Scientist: The target is a CHC2 zinc finger from Bacteroidota, with this sequence: MNFSNHNMTIAQAKTLDLINYLAVLGFKPSKIKGSDFWFLSPLRVEKTPSFKVNQKLNCWYDHGIGKGGNLIAFGLLYYNCSISELLQNLSHTFSLQKPITQHANEDPKRTYKIQILKEEPLASPSLLRYLEQRRIPIKIAQQFCVEIRYALNKNTYYGIGFKNDLGGFEIRNPYFKTSSSPKGITSFDNCSNEVVVFEGFIDFLSFKATTKNLPENSQDFVVLNSVSFFERARPFMENHQSIRLFLDRDETGQNYTSRALSLSTKYTDESKLYEHYKDLNDWSMNCGKSAKRHLGRKL

The starting design is this minibinder: MTIEEMFQEIERAAHALGQTRDEDRGKELAARIIDLSDEMRADGASQDELDAVARAFSPGLGGWFERMDQ

Here is the predicted structure of the unmutated complex.
Amino acid sequence: MNFSNHNMTIAQAKTLDLINYLAVLGFKPSKIKGSDFWFLSPLRVEKTPSFKVNQKLNCWYDHGIGKGGNLIAFGLLYYNCSISELLQNLSHTFSLQKPITQHANEDPKRTYKIQILKEEPLASPSLLRYLEQRRIPIKIAQQFCVEIRYALNKNTYYGIGFKNDLGGFEIRNPYFKTSSSPKGITSFDNCSNEVVVFEGFIDFLSFKATTKNLPENSQDFVVLNSVSFFERARPFMENHQSIRLFLDRDETGQNYTSRALSLSTKYTDESKLYEHYKDLNDWSMNCGKSAKRHLGRKL
Amino acid sequence: MTIEEMFQEIERAAHALGQTRDEDRGKELAARIIDLSDEMRADGASQDELDAVARAFSPGLGGWFERMDQ
């Protein structure tokens, strides 16, 4: 029997990264300029992004309502709840991982970066269940991903890790996504004339799941891991005869797709396959049996 | 510091936050406001006093974001 009842403290909550928290809640930035991230406000209905977050301040301001603050202030407004209720909600939001007690006097600079503690085979039941909910076969995920244990802000977490070409990781669990340094793309060079390009590794895994009947190593792949790494990926991509883009259908992803199409006729925009969805994985989850048939016809 | 003294310091820091273009100073000022707010809460500040902190902090952040857009 677990006798511990570990609710998150105010001290722990205020060290959580606000941009990552918003991403866990399902909010992606509409625009990024330096350390500033623009969002459609989570606090009201609007068509023009007026909710700003600064990564260094770890604070927000909503120009539409004239209010701002830290993550706690946001959560209190978003849920219209007490601080005790918010702390309980935050504990559940991040409860996939059991917090490990950290030493109280750690240097704050050391606790603000992700530290990779361990890589191990992907096996935790909660992560496997998450993959199944996203309709990704466990064997496919285990082929390309590991389980990462990492430290952030005095706490230990774990998630699905996807290694980049520089040795860093993209990390995903049911509640948020993050990355460790060094940041970069992930490439798969199978000496094919065609490269297939994804914004994130969940979309890559979805593609592999629906094309598992193709000959192994029949295609090259790039996972950008951030659409901002598009230019970094161009030398590898443009050495191919055909470049198939599966980027997100948000404003930023569509802008990069449009840029790619203007650079060369080698680029093909495949995102029309999931026209009414944010990305390939979201489309495959929502189409059920039909999603498998559609991907088989075209992917 | 008393709760009143902490709030006065928050008001000064929020005003300075709205005036600076320096990201490192902005981070320092925001962190100071947040830490003082947490100390006020720990010292038994009323909800009205904590709401006043939010009202002081918001224009500071608004000014900071507006100046950084320039």

Colleague: Structures and binding changes here are computed rather than measured, and reflect how a structure prediction model rates each variant's interface.

Scientist: The first step is Gly62→Lys, in the binder's third helix, where the glycine only grazes the target's Tyr61. What happens?

Colleague: Computed binding goes up, so this becomes the running best. Lys62 packs against that tyrosine, probably because its long hydrocarbon stem offers the ring a surface that glycine lacks.

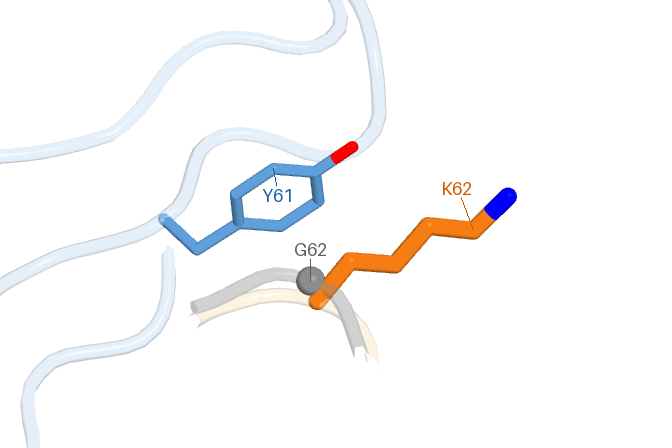
Gly62→Lys beside the target's Tyr61, with the old side chain gray, the new one orange and target residues blue. Here and below, any dashes link polar atoms that lie close in one sampled model; the text follows the consensus of the predictions, so the two can differ.

Scientist: In the same helix, what about Glu66→Asp with Met68→Gln? Glu66 has no stable contact, and Met68 brushes the target's Asp36.

Colleague: The pair is predicted to be advantageous and is carried forward. Asp66 lightly touches the target's His63, while Gln68 makes no lasting contact. The binder's Trp64 picks up packing on the target's Asn54, and its Phe65 loses Asp36. Neither substitution can be credited alone.

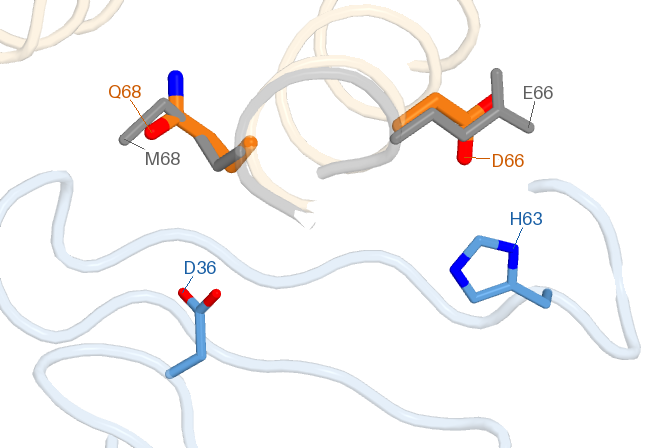
Glu66→Asp and Met68→Gln, with the target's Asp36 and His63.

Scientist: Next come His15→Tyr in the first helix and Ala56→Val in the third. Neither original residue consistently touches the target.

Colleague: Computed binding is about the same, and the running best stands. The replacements don't engage the target either, which likely explains it.

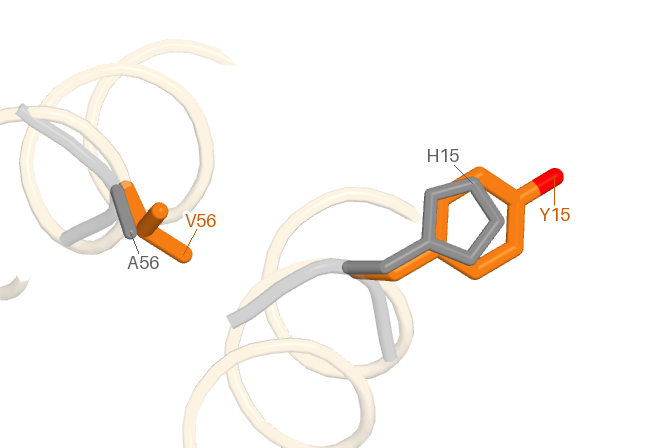
His15→Tyr and Ala56→Val, with no target residue near enough to draw.

Scientist: And Glu28→Val, in the second helix? That glutamate has no regular partner on the target.

Colleague: It is predicted to be tolerated, without gain, and isn't kept. Valine finds no partner either, so the lost charge seems unimportant.

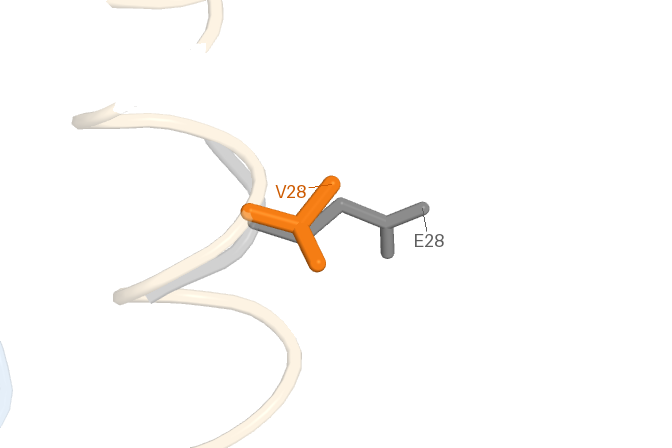
Glu28→Val, with no target residue close by.

Scientist: Arg41, also in the second helix, lightly touches the target's Ile10 and Ile83. What does Arg41→Pro do?

Colleague: Computed binding goes down sharply, so arginine stays. Proline just grazes Ile10. Losing so faint a contact with Ile83 hardly explains the drop. More likely proline, which cannot donate a backbone hydrogen bond, disturbs the helix.

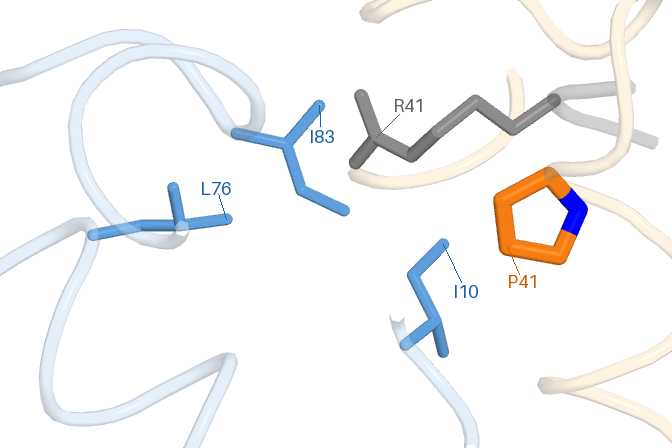
Arg41→Pro, with the target's Ile10, Leu76 and Ile83.

Scientist: How about Ser58→Trp, in the third helix? The serine rests against the target's Lys67 and hydrogen-bonds to the backbone of its Gly68.

Colleague: Computed binding hardly moves, and serine is retained. Tryptophan keeps both interactions and also packs on Gly68, but the binder's Leu61 loses the target's Gly69. There appears to be room for bulk, with the gain and loss perhaps cancelling.

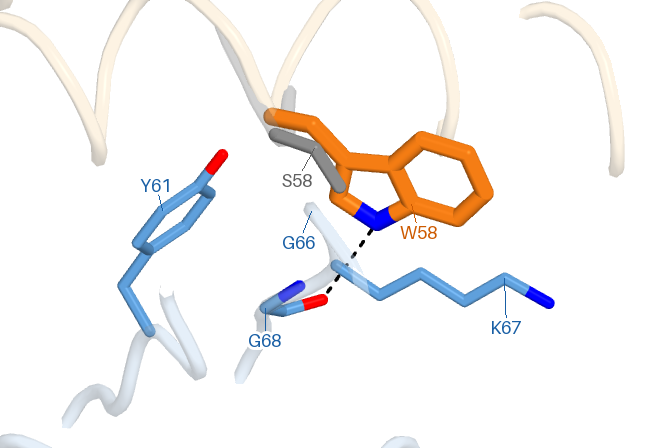
Ser58→Trp, with the target's Tyr61, Gly66, Lys67 and Gly68.

Scientist: Then there is Leu61→Gln. This third-helix leucine sits against Cys59, Tyr61, Gly68 and Gly69, all in the target's strands.

Colleague: That is predicted to be very damaging and is dropped. The binder can no longer be placed reliably, so the new contacts are unknown. A cysteine, an aromatic ring and glycine backbone plausibly suit a nonpolar side chain better than an amide needing hydrogen-bond partners.

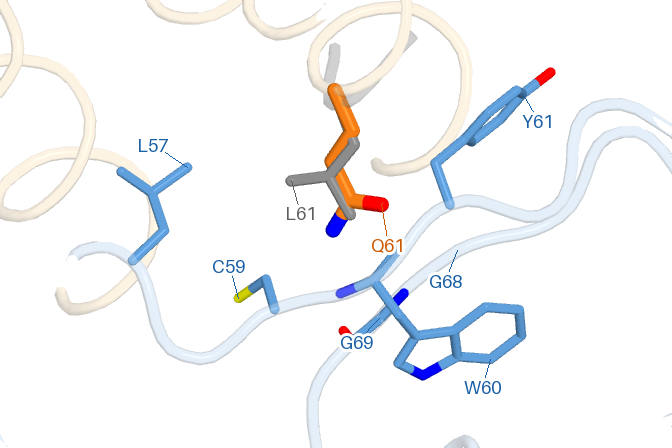
Leu61→Gln overlaid on the earlier design's pose, with the target's Leu57, Cys59, Trp60, Tyr61, Gly68 and Gly69.

Scientist: What of Phe57→Tyr together with Phe65→Leu, in that same helix? Phe57 lies on the target's Cys59 and Gly69, and Phe65 on its Lys52, Val53, Asn54, Trp60 and Tyr61.

Colleague: Computed binding falls steeply, so both phenylalanines remain. The variant's position on the target is uncertain. Tyrosine may bury a hydroxyl, or leucine may cover the strands less well than a flat ring, but the two effects can't be separated.

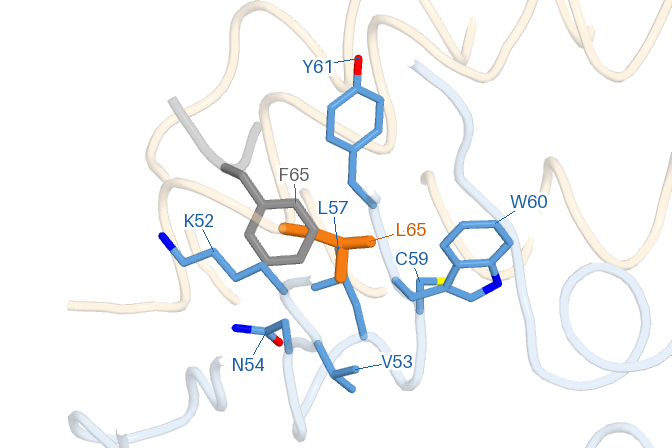
Phe65→Leu overlaid on the earlier design's pose, with the target's Lys52, Val53, Asn54, Leu57, Cys59, Trp60 and Tyr61.

Scientist: In the second helix, Glu23 leans on Lys56 in a target loop. How does Glu23→Gln fare?

Colleague: Computed binding stays level, and the running best is unchanged. The similarly shaped glutamine packs on the same lysine, suggesting this contact doesn't need a negative charge.

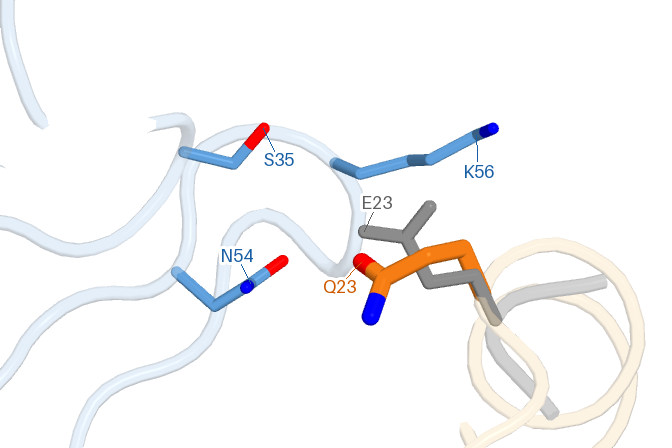
Glu23→Gln, with the target's Ser35, Asn54 and Lys56.

Scientist: Further along that helix, Ile34 packs against the target's Asn70, another loop residue. What about Ile34→His?

Colleague: The prediction is for heavy damage, so isoleucine stays. Histidine still packs on Asn70, so the contacts don't explain it. A polar ring may simply fit poorly in a space that suits a branched, nonpolar side chain.

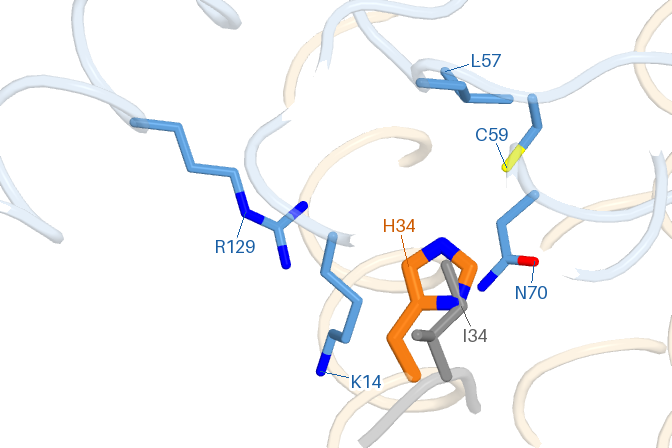
Ile34→His, with the target's Lys14, Leu57, Cys59, Asn70 and Arg129.

Scientist: Now Leu61→Ala, again replacing the leucine that meets the target's Cys59, Tyr61, Gly68 and Gly69.

Colleague: Computed binding drops a long way, and alanine is discarded. No dependable arrangement of the complex emerges. Alanine is nonpolar but short, so, taken with glutamine, this suggests the site needs both bulk and hydrophobicity.

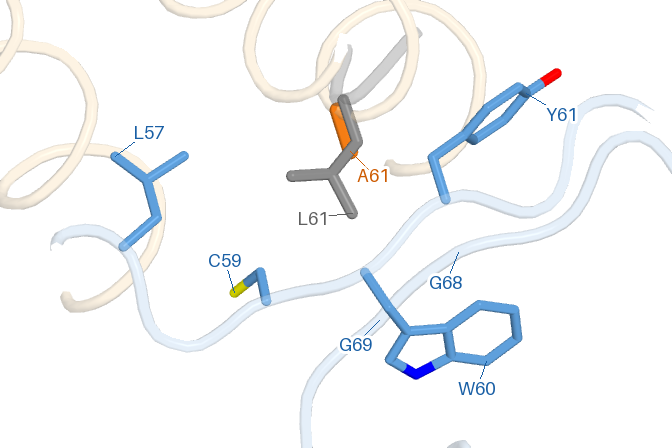
Leu61→Ala overlaid on the earlier design's pose, with the target's Leu57, Cys59, Trp60, Tyr61, Gly68 and Gly69.

Scientist: Trp64, in the third helix, rests on the target's Asn54 and Leu57. What comes of Trp64→Phe?

Colleague: Computed binding goes up, making this the new running best. Phenylalanine keeps both partners. The binder's Glu23 also gains hydrogen bonds to the target's Ser35 and Asn54, though it comes near the like-charged Asp36. The smaller ring may let that part of the binder settle closer.

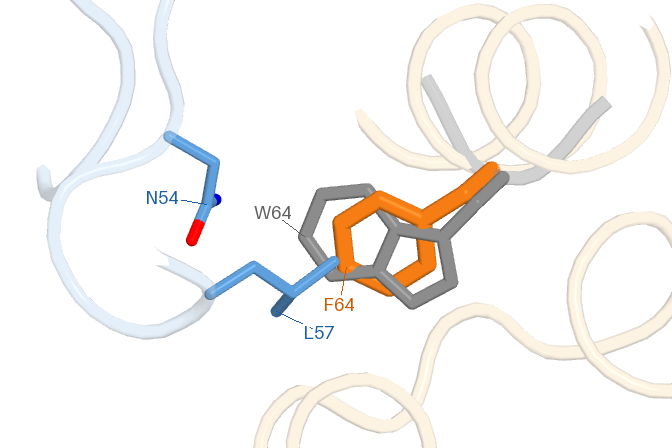
Trp64→Phe, with the target's Asn54 and Leu57.

Scientist: And Leu61→Thr, at the leucine covering the target's Cys59, Tyr61 and the two glycines?

Colleague: It is predicted to be severely damaging, and leucine is kept. The model can't settle on where the binder sits. Threonine is both shorter and more polar, consistent with the proposed need for nonpolar bulk.

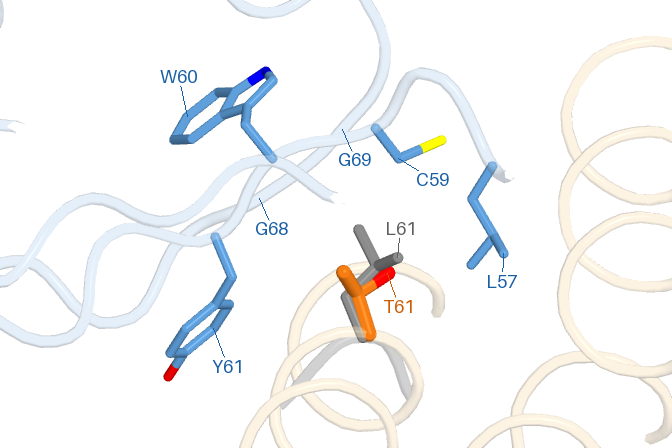
Leu61→Thr overlaid on the earlier design's pose, with the target's Leu57, Cys59, Trp60, Tyr61, Gly68 and Gly69.

Scientist: What does Glu39→Gln do? This second-helix glutamate makes no persistent contact with the target.

Colleague: The prediction is essentially neutral, and the substitution isn't adopted. Glutamine doesn't engage the target either, so charge here probably matters little.

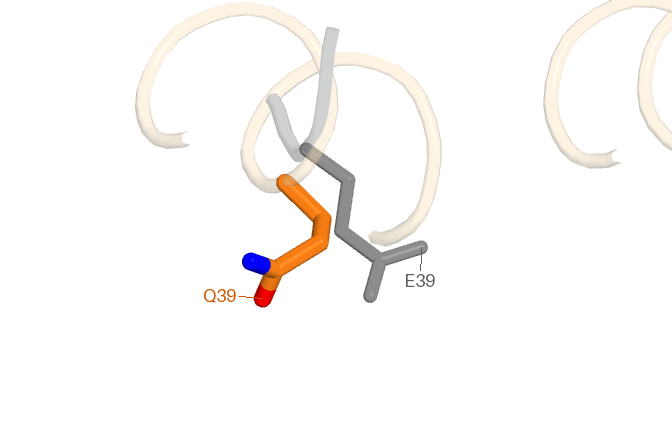
Glu39→Gln, with no target residue within drawing range.

Scientist: Asp35, in the same helix, forms a salt bridge with the target's Lys14. What happens with Asp35→Pro?

Colleague: Computed binding goes down by a wide margin, so aspartate stays. Proline only skims the lysine. It removes the salt bridge and may also distort the helix, and either could be responsible.

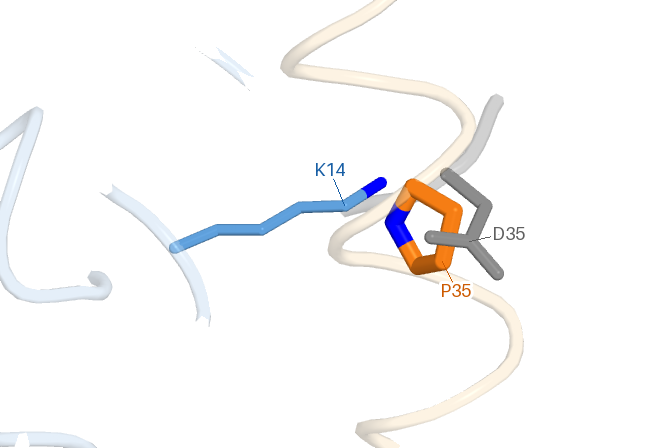
Asp35→Pro, with the target's Lys14.

Scientist: Which design comes out best overall?

Colleague: The one carrying Gly62→Lys, Glu66→Asp, Met68→Gln and Trp64→Phe. Its computed binding is far above the starting design's, and its interface is predicted with confidence. Its sequence is: MTIEEMFQEIERAAHALGQTRDEDRGKELAARIIDLSDEMRADGASQDELDAVARAFSPGLKGFFDRQDQ

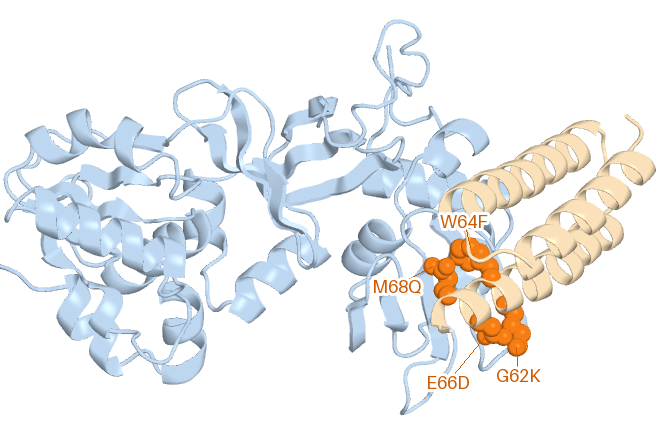
The whole final complex, with the target pale blue, the binder pale orange and side chains that differ from the start as orange spheres.

Scientist: So what does this target want from a binder?

Colleague: The predictions favor a largely nonpolar helix face laid against the target's strands. On the binder's third helix, that means leucine at 61, flanked by Phe57 and Phe65, although those two were only changed together. They also favor phenylalanine over tryptophan at 64, and a long side chain such as lysine at 62, against the target's Tyr61. Position 58 accepts serine or tryptophan.

On the second helix, they favor keeping Ile34 against the target's Asn70 and Arg41 against its Ile83. Asp35 and Asp38 pair with the target's Lys14, and Asp69 on the third helix pairs with its Lys52, though no step isolates the value of those charges. Glu23 adds hydrogen bonds once Phe64 is present.

The predictions argue against small or polar residues at binder position 61, histidine at 34, and proline at 35 or 41. The substitutions tried away from the interface, at 15, 28, 39 and 56, make little computed difference.